The binder covers a mostly helical surface of a bacterial AIG2-like family protein, where tyrosines and aliphatic side chains lie among serines, threonine and several acidic residues.

Target sequence: MEKLFSYGTLQLDSVQIATFSRLLKGSKDHLKAHKLDDLQITDPYVIEVSGKAIHQILMPTGNDSDIVEGTVFELTYEELLQADAYEVGDYQRIQVQLASGTKAWVYAHRSVAKETMTSSLTNCVIPA

The starting design is an 83-residue minibinder that meets this surface mainly through helix 4, with help from helix 1.

Starting sequence: QKEILFRALREFKPGKFGNLDDFFEKAAEYFSRYSDELARIAEPFLARYKKAKAENGGSLSDEIERAFVINFRRTMYKWIRNQ

Predicted structure:
């Protein structure tokens, strides 16, 4: 079983039924040291396909008092691939640790996800 | 030729069909005119939609039906964009 933290529309019952054919089991959780910013989308086709002109972008802050509330869902690997298909635009899946200690996937904007991955690699590499 | 594919996707609208069964049933044939791979990506949506209806009493709310169309368009858009 995989775990997916959602702060967005994957929390909606209608999206879950259309994406997974079932409601997922979820519990409330939060992601520390992050905040949500608004991202104005100007591409009319992206707006049409997503249904929203303002998307949310998950931003690391490094400050543990900054939190993002959401829901962690249990899903199969196959369902995780369906969630990947649901997430349009420039989002990709990254691994995080939630305030509960749970490791979970979260969708982050590619520009931020690249920066997060680079920072993690830099912090983990010790030249010797 | 991404613009041709995006235009084809935009013009394939649910309002041109009597119901979503017909919309999803015709999707693979319609998109095969443009790309065999795009037709293949479209193909499973009919079975997914029928399964969801069967598991929910034979019909779905308007909100869920809109979510199916959005999911279809998101999946197709994502593939076209990555070409």

Every effect on binding described here is a prediction, drawn from structures that are computed rather than measured. Each design is made from the best design so far and compared with it, and all mutations are in the binder.

## Design 1: K16→E

Binder K16 sits in a loop and has no lasting contact with the target. According to the prediction, the K16→E variant binds about as well as the starting design. The glutamate finds no partner either, which probably explains why reversing the charge matters so little. The mutation is not kept.

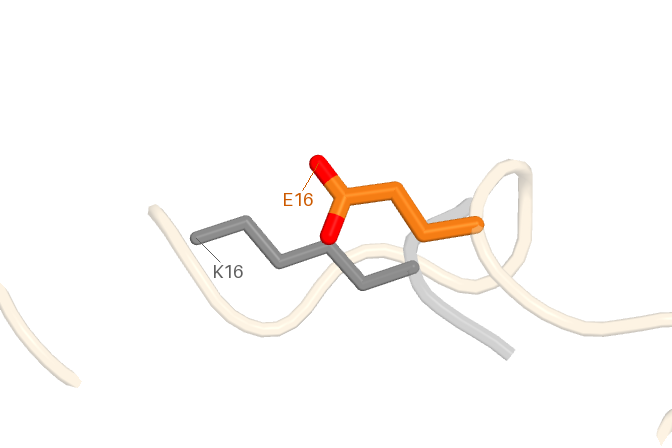
Close-up of K16→E, with the old side chain gray and the new one orange; target residues, blue in these views, are too distant to be drawn. Only one of the repeated predictions is pictured each time, with dashes for its possible hydrogen bonds; the description keeps to bonds found in a majority of the models.

## Design 2: K13→R

K13→R exchanges one positive side chain for another at a loop position that does not engage the target. Incorporating it is predicted to leave affinity essentially unchanged. The arginine also stays off the interface, and although binder Y77 loses its contact with target V49, this has no evident cost. K13 stays.

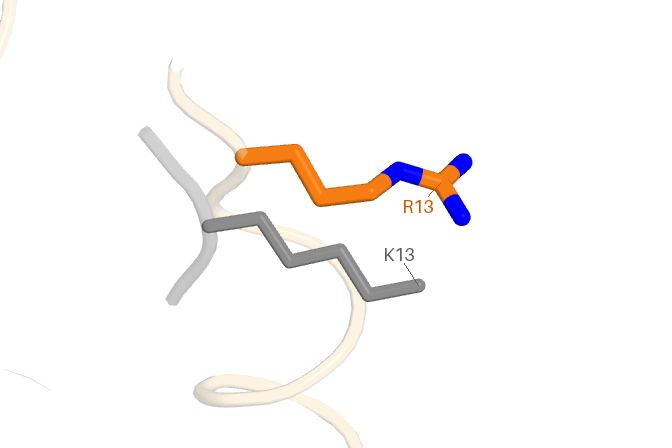
Close-up of K13→R, with no target residue near enough to show.

## Design 3: F68→W

Binder F68, in helix 4, rests against target A18, and F68→W enlarges its ring system. With the starting design as the baseline, the mutation sharply lowers predicted affinity. The variant cannot be placed on the target with confidence, so its contacts are unknown. The indole may be too bulky to fit against the target helix, and F68 is retained.

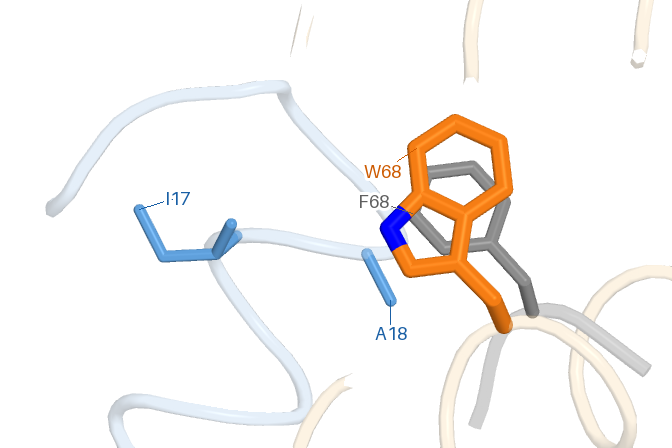
F68→W beside target I17 and A18.

## Design 4: R81→M

Binder R81, near the end of helix 4, forms a salt bridge with target D90. R81→M yields a binder predicted to be roughly equivalent to the starting design. The methionine only grazes target D43, and binder Y77 loses its contact with target V88. The salt bridge appears dispensable, perhaps because water competes for both charges, but the mutation is not carried forward.

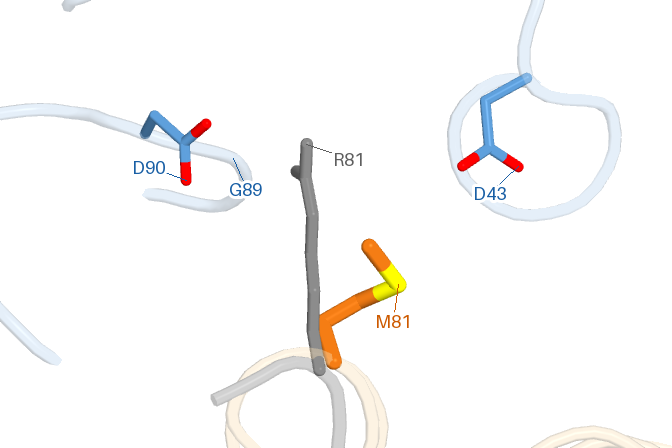
R81→M with target D43, G89 and D90.

## Design 5: Y77→R

Binder Y77, in helix 4, lies on a hydrophobic patch formed by target Y45, V46, V49 and V88. According to the prediction, the Y77→R variant binds worse than the starting design. No reliable arrangement of the complex emerges. A flexible, charged side chain is probably a poor substitute for a ring among these valines, even with acidic residues nearby. Y77 stays.

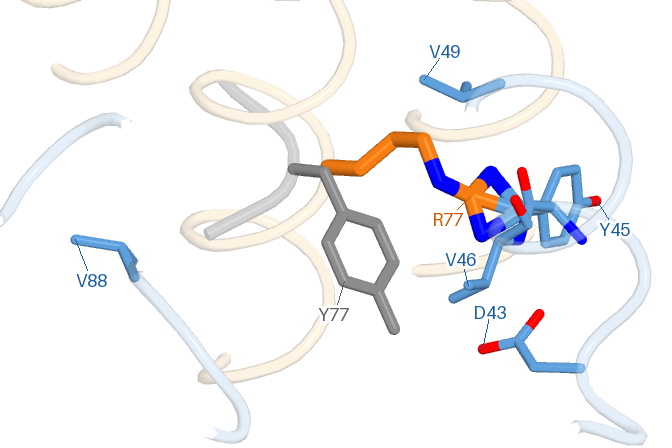
Y77→R among target D43, Y45, V46, V49 and V88.

## Design 6: N71→Q

Binder N71, in helix 4, hydrogen-bonds to target T19 and to the backbone of target A18. Incorporating N71→Q is predicted to reduce affinity. The glutamine touches target T19 and Y86 but does not keep the hydrogen bonds. Its extra methylene may make it too long for the space between the proteins, and the mutation is dropped.

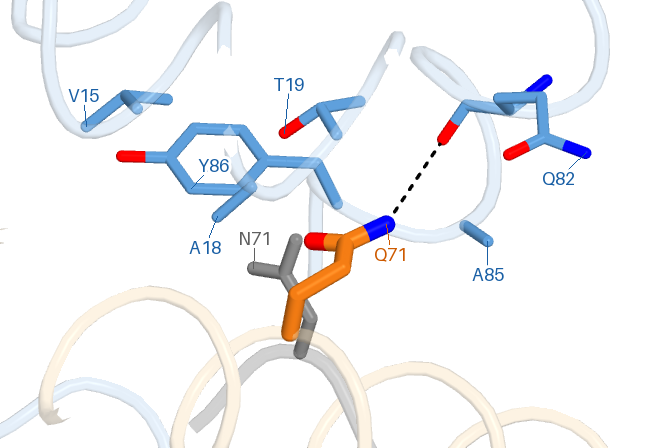
N71→Q with nearby target residues, including A18, T19 and Y86.

## Design 7: N71→A

N71→A removes the amide that bonds to target T19 and the A18 backbone. Against the starting design, it raises predicted affinity. The alanine sits against target A18, while binder R48 now contacts target T19 and hydrogen-bonds to its backbone, and binder R74 reaches target S50. A small side chain plausibly lets the surrounding surfaces fit together better, which would also account for the result with glutamine. This becomes the best design so far.

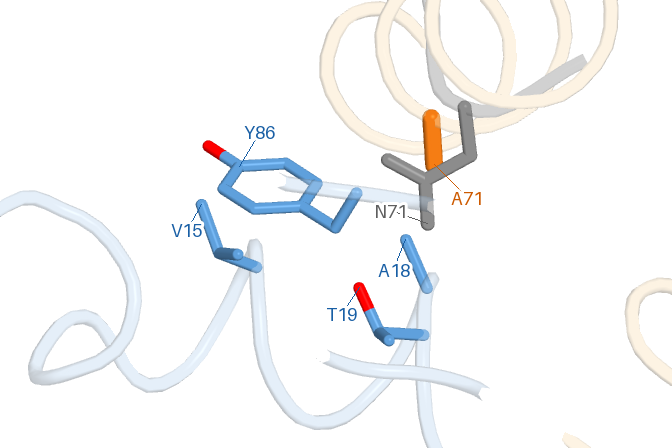
N71→A with target V15, A18, T19 and Y86.

## Design 8: R10→W, A71→I, R74→V and K78→V

In helix 1, binder R10 touches target Y45 and forms a salt bridge with target E48. In helix 4, A71 meets target A18, and R74 lies against target V49, S50, Y86 and V88, hydrogen-bonding to S50 and Y86. Binder K78 touches target A85 and bonds to the target backbone at D84 and E87.

Making all four positions hydrophobic in this way yields a far looser predicted binder, with no dependable placement on the target. Lost polar contacts and crowding at position 71 are both plausible causes, but no single mutation can be blamed. None is kept.

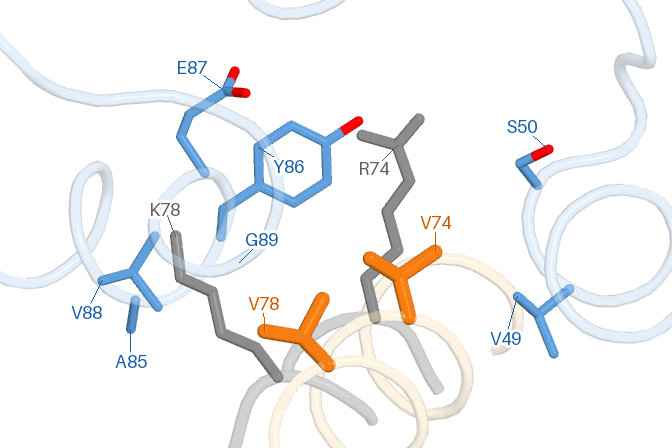
R74→V and K78→V with target residues including V49, S50, A85, Y86, E87 and V88.

## Design 9: K51→S

Binder K51, in helix 3, leans on target S21. The K51→S variant is predicted to bind worse than the best design so far. The serine makes no lasting contact, binder R10 no longer rests on target Y45, and binder R48 no longer rests on target T19. The longer lysine may help steady the binder's orientation, and it is retained.

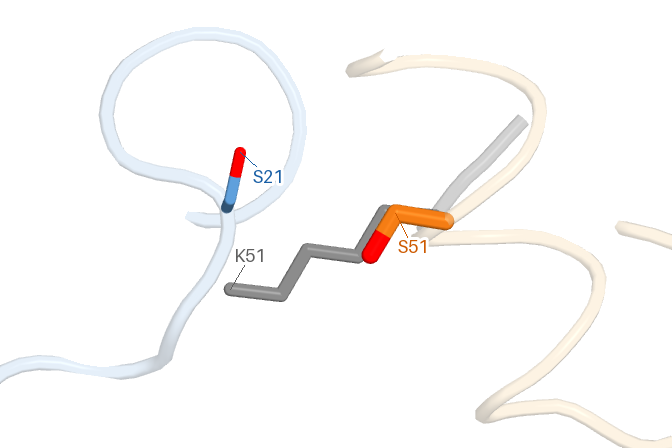
K51→S next to target S21.

## Design 10: F6→I

Binder F6, in helix 1, contacts target Y45. Incorporating F6→I is not expected to alter affinity appreciably. The isoleucine also meets Y45, suggesting that an aliphatic side chain can stand in for the ring. Binder R48 loses its contacts with target T19, and binder R74 its packing against target S50, without a clear penalty. F6 stays.

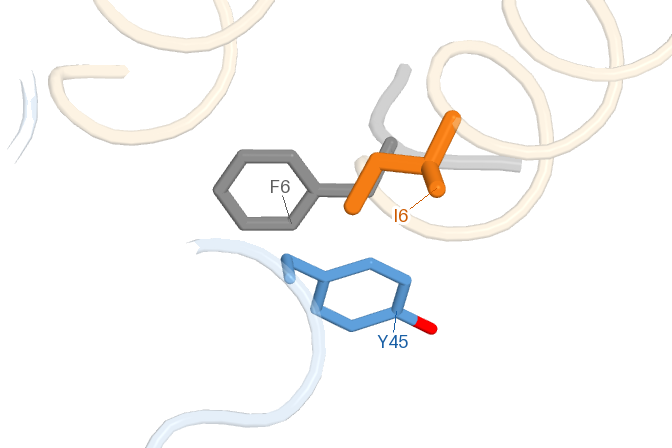
F6→I next to target Y45.

## Design 11: F68→Y

Binder F68 now lies against target I17 and A18, and F68→Y adds only a hydroxyl to its ring. Relative to the best design so far, the mutation greatly lowers predicted affinity. The modelled complex is too uncertain to show new contacts. Tyrosine and tryptophan both add bulk and a polar group, so the site probably lacks either the room or a hydrogen-bond partner for them. F68 is kept.

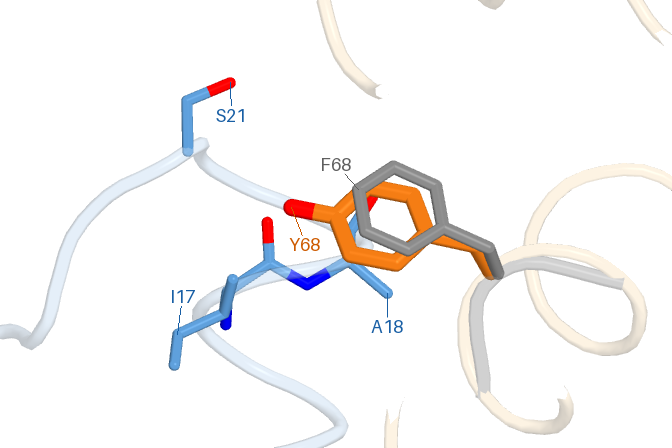
F68→Y near target I17, A18 and S21, with the variant superimposed on the earlier design's pose.

## Design 12: F6→R, K51→G, F68→W and I70→T

Binder F6 touches target Y45, K51 touches target S21, and F68 touches target I17 and A18, while I70 in helix 4 only brushes target V49. Applied together, the four mutations yield a much looser predicted binder. Its position on the target is unresolved. F68→W was very damaging alone in design 3 and may be enough to explain this, though the other mutations could contribute. All are discarded.

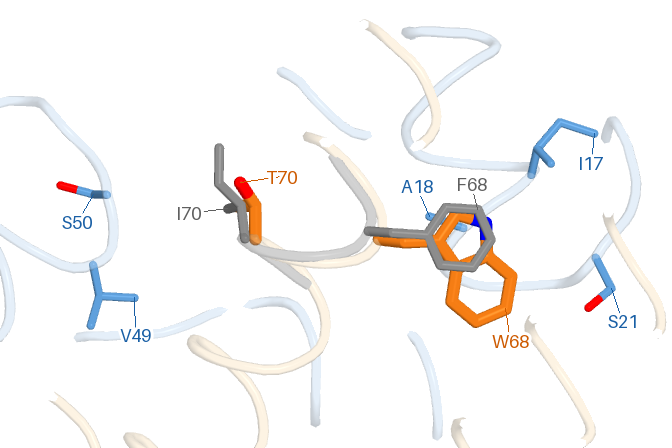
F68→W and I70→T with target I17, A18, S21, V49 and S50.

## Design 13: Q1→S, A28→G, K53→V and E55→Y

Binder Q1 at the N-terminus, A28 in helix 2 and K53 in helix 3 have no persistent target contacts. E55, also in helix 3, just reaches target S21. According to the prediction, the combined variant binds better than the best design so far.

Y55 lies against target R22 and hydrogen-bonds to the backbone of target L23, and binder A52 gains a contact with target S21. The other new residues remain off the interface. The tyrosine is therefore a plausible source of the gain, but no design tests it alone. All four mutations are carried forward.

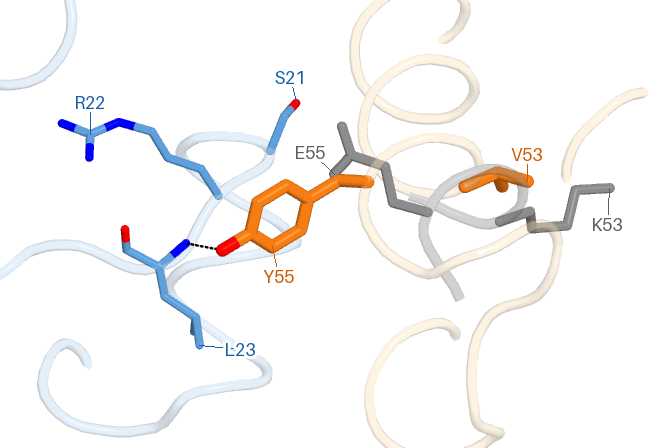
E55→Y and K53→V with target S21, R22 and L23.

## Design 14: I64→F

Binder I64, early in helix 4, rests on target S14 and I17. Incorporating I64→F is predicted to boost affinity. The phenylalanine keeps those contacts and extends to target D13, so its broad ring probably covers this helix more fully. Elsewhere, binder R48 and A71 gain contacts with target A18, and binder R10 packs against target E48. Target S21 loses a hydrogen bond with binder R48 and its packing with binder K51 and A52. The mutation is kept.

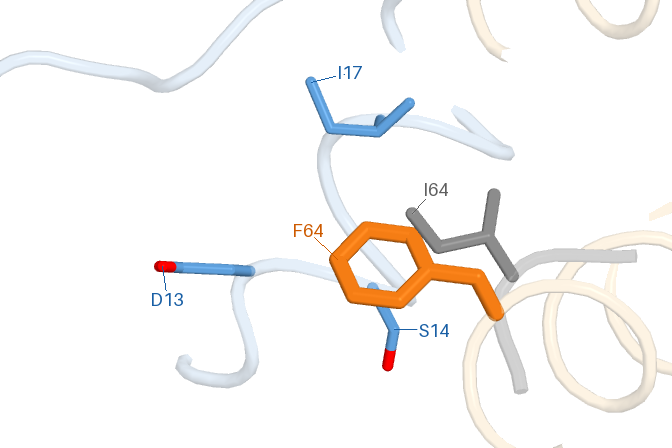
I64→F with target D13, S14 and I17.

## Design 15: R48→Y

Binder R48, in helix 3, hydrogen-bonds to the target backbone at A18 and T19 and lies against target T19 and S21. With the best design so far as the baseline, R48→Y lowers predicted affinity steeply. No trustworthy model of the complex results. Arginine can donate hydrogen bonds to neighboring backbone carbonyls at once, which a rigid tyrosine probably cannot reproduce here. R48 stays.

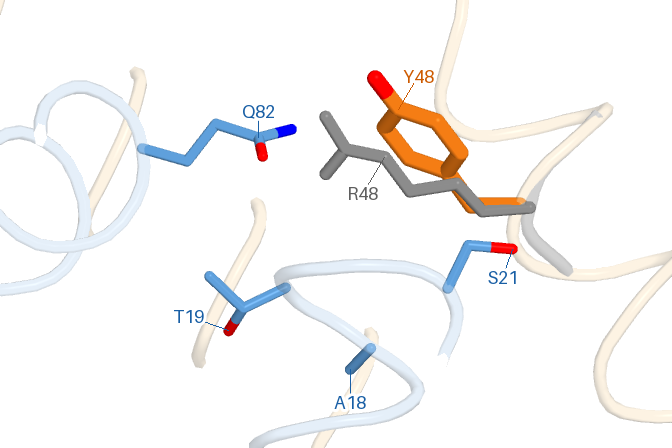
R48→Y near target A18, T19, S21 and Q82, with the variant superimposed on the earlier design's pose.

## Design 16: K16→E

K16→E is now applied to the design that carries F64, where the loop lysine still has no stable target partner. It yields a binder predicted to be about equivalent to the best design so far. The glutamate again stays clear of the target, the likely reason for the lack of effect, although binder R48 gains packing against target A18. The mutation is not kept.

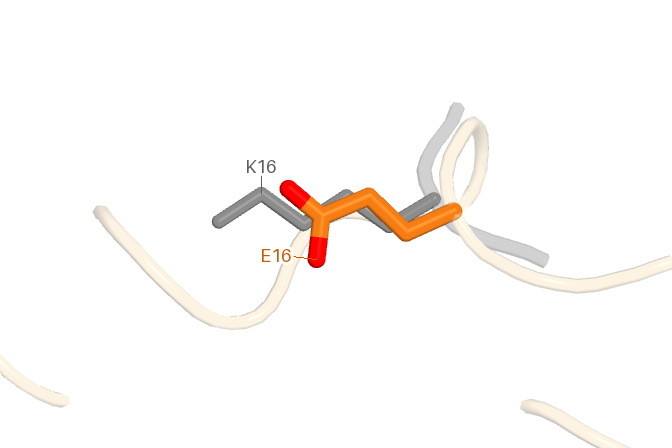
Close-up of K16→E, with no target residue within drawing range.

## Design 17: F17→Y

Binder F17, in the same loop, makes no sustained contact with the target. According to the prediction, the F17→Y variant binds much like the best design so far. The tyrosine does not engage the target either, so its hydroxyl presumably has little to add or disturb. F17 stays.

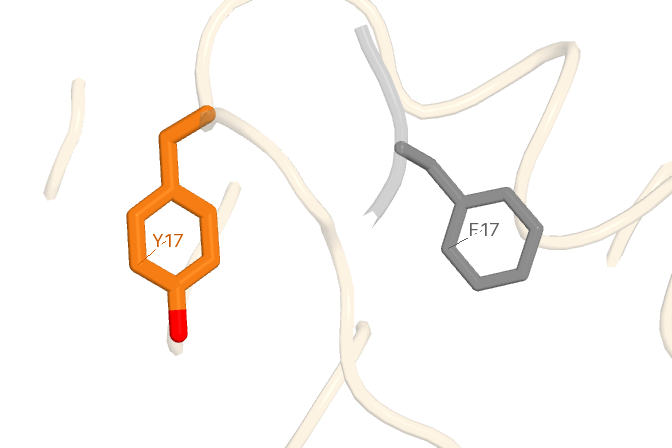
F17→Y, with the old binder superimposed on the new pose and no target residue close enough to draw.

## What the predictions favor

Design 14 is the best overall and is predicted to bind far better than the starting design. It carries Q1→S, A28→G, K53→V, E55→Y, I64→F and N71→A.

Final sequence: SKEILFRALREFKPGKFGNLDDFFEKAGEYFSRYSDELARIAEPFLARYKKAVAYNGGSLSDEFERAFVIAFRRTMYKWIRNQ

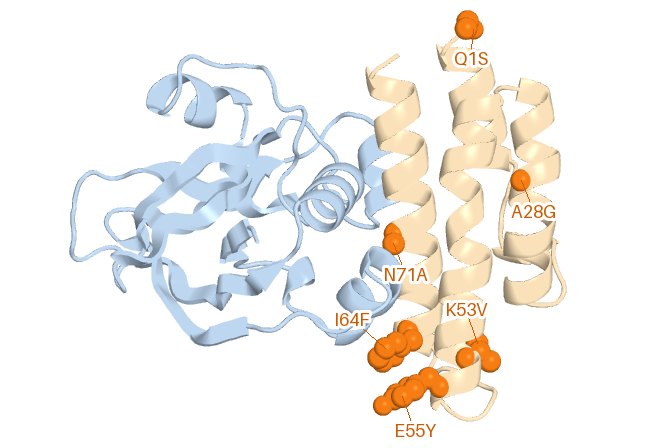
The whole final complex, with the target pale blue, the binder pale orange and the side chains that differ from the start as orange spheres.

The predictions favor a helix 4 with carefully sized side chains facing target residues 13 to 19: phenylalanine at binder positions 64 and 68, and alanine at 71, even at the cost of asparagine's hydrogen bonds. Further along, they favor tyrosine over arginine at 77, against target Y45, V46, V49 and V88.

Long, positively charged side chains supply much of the polar contact. Binder R48 bonds to the target backbone at A18 and T19, and lysine is preferred to serine at 51. Binder R10, R74 and K78 also engage the target, though they are only tested as part of a group. Y55 belongs to a favorable set of mutations but is not among the final model's steady contacts.

There is more freedom at binder position 6, which accepts isoleucine, at 81, which accepts methionine, and at loop positions 13, 16 and 17. The predictions argue against tyrosine or tryptophan at 68, a longer side chain at 71, arginine at 77, tyrosine at 48, and wholesale replacement of the charged interface residues with hydrophobic ones.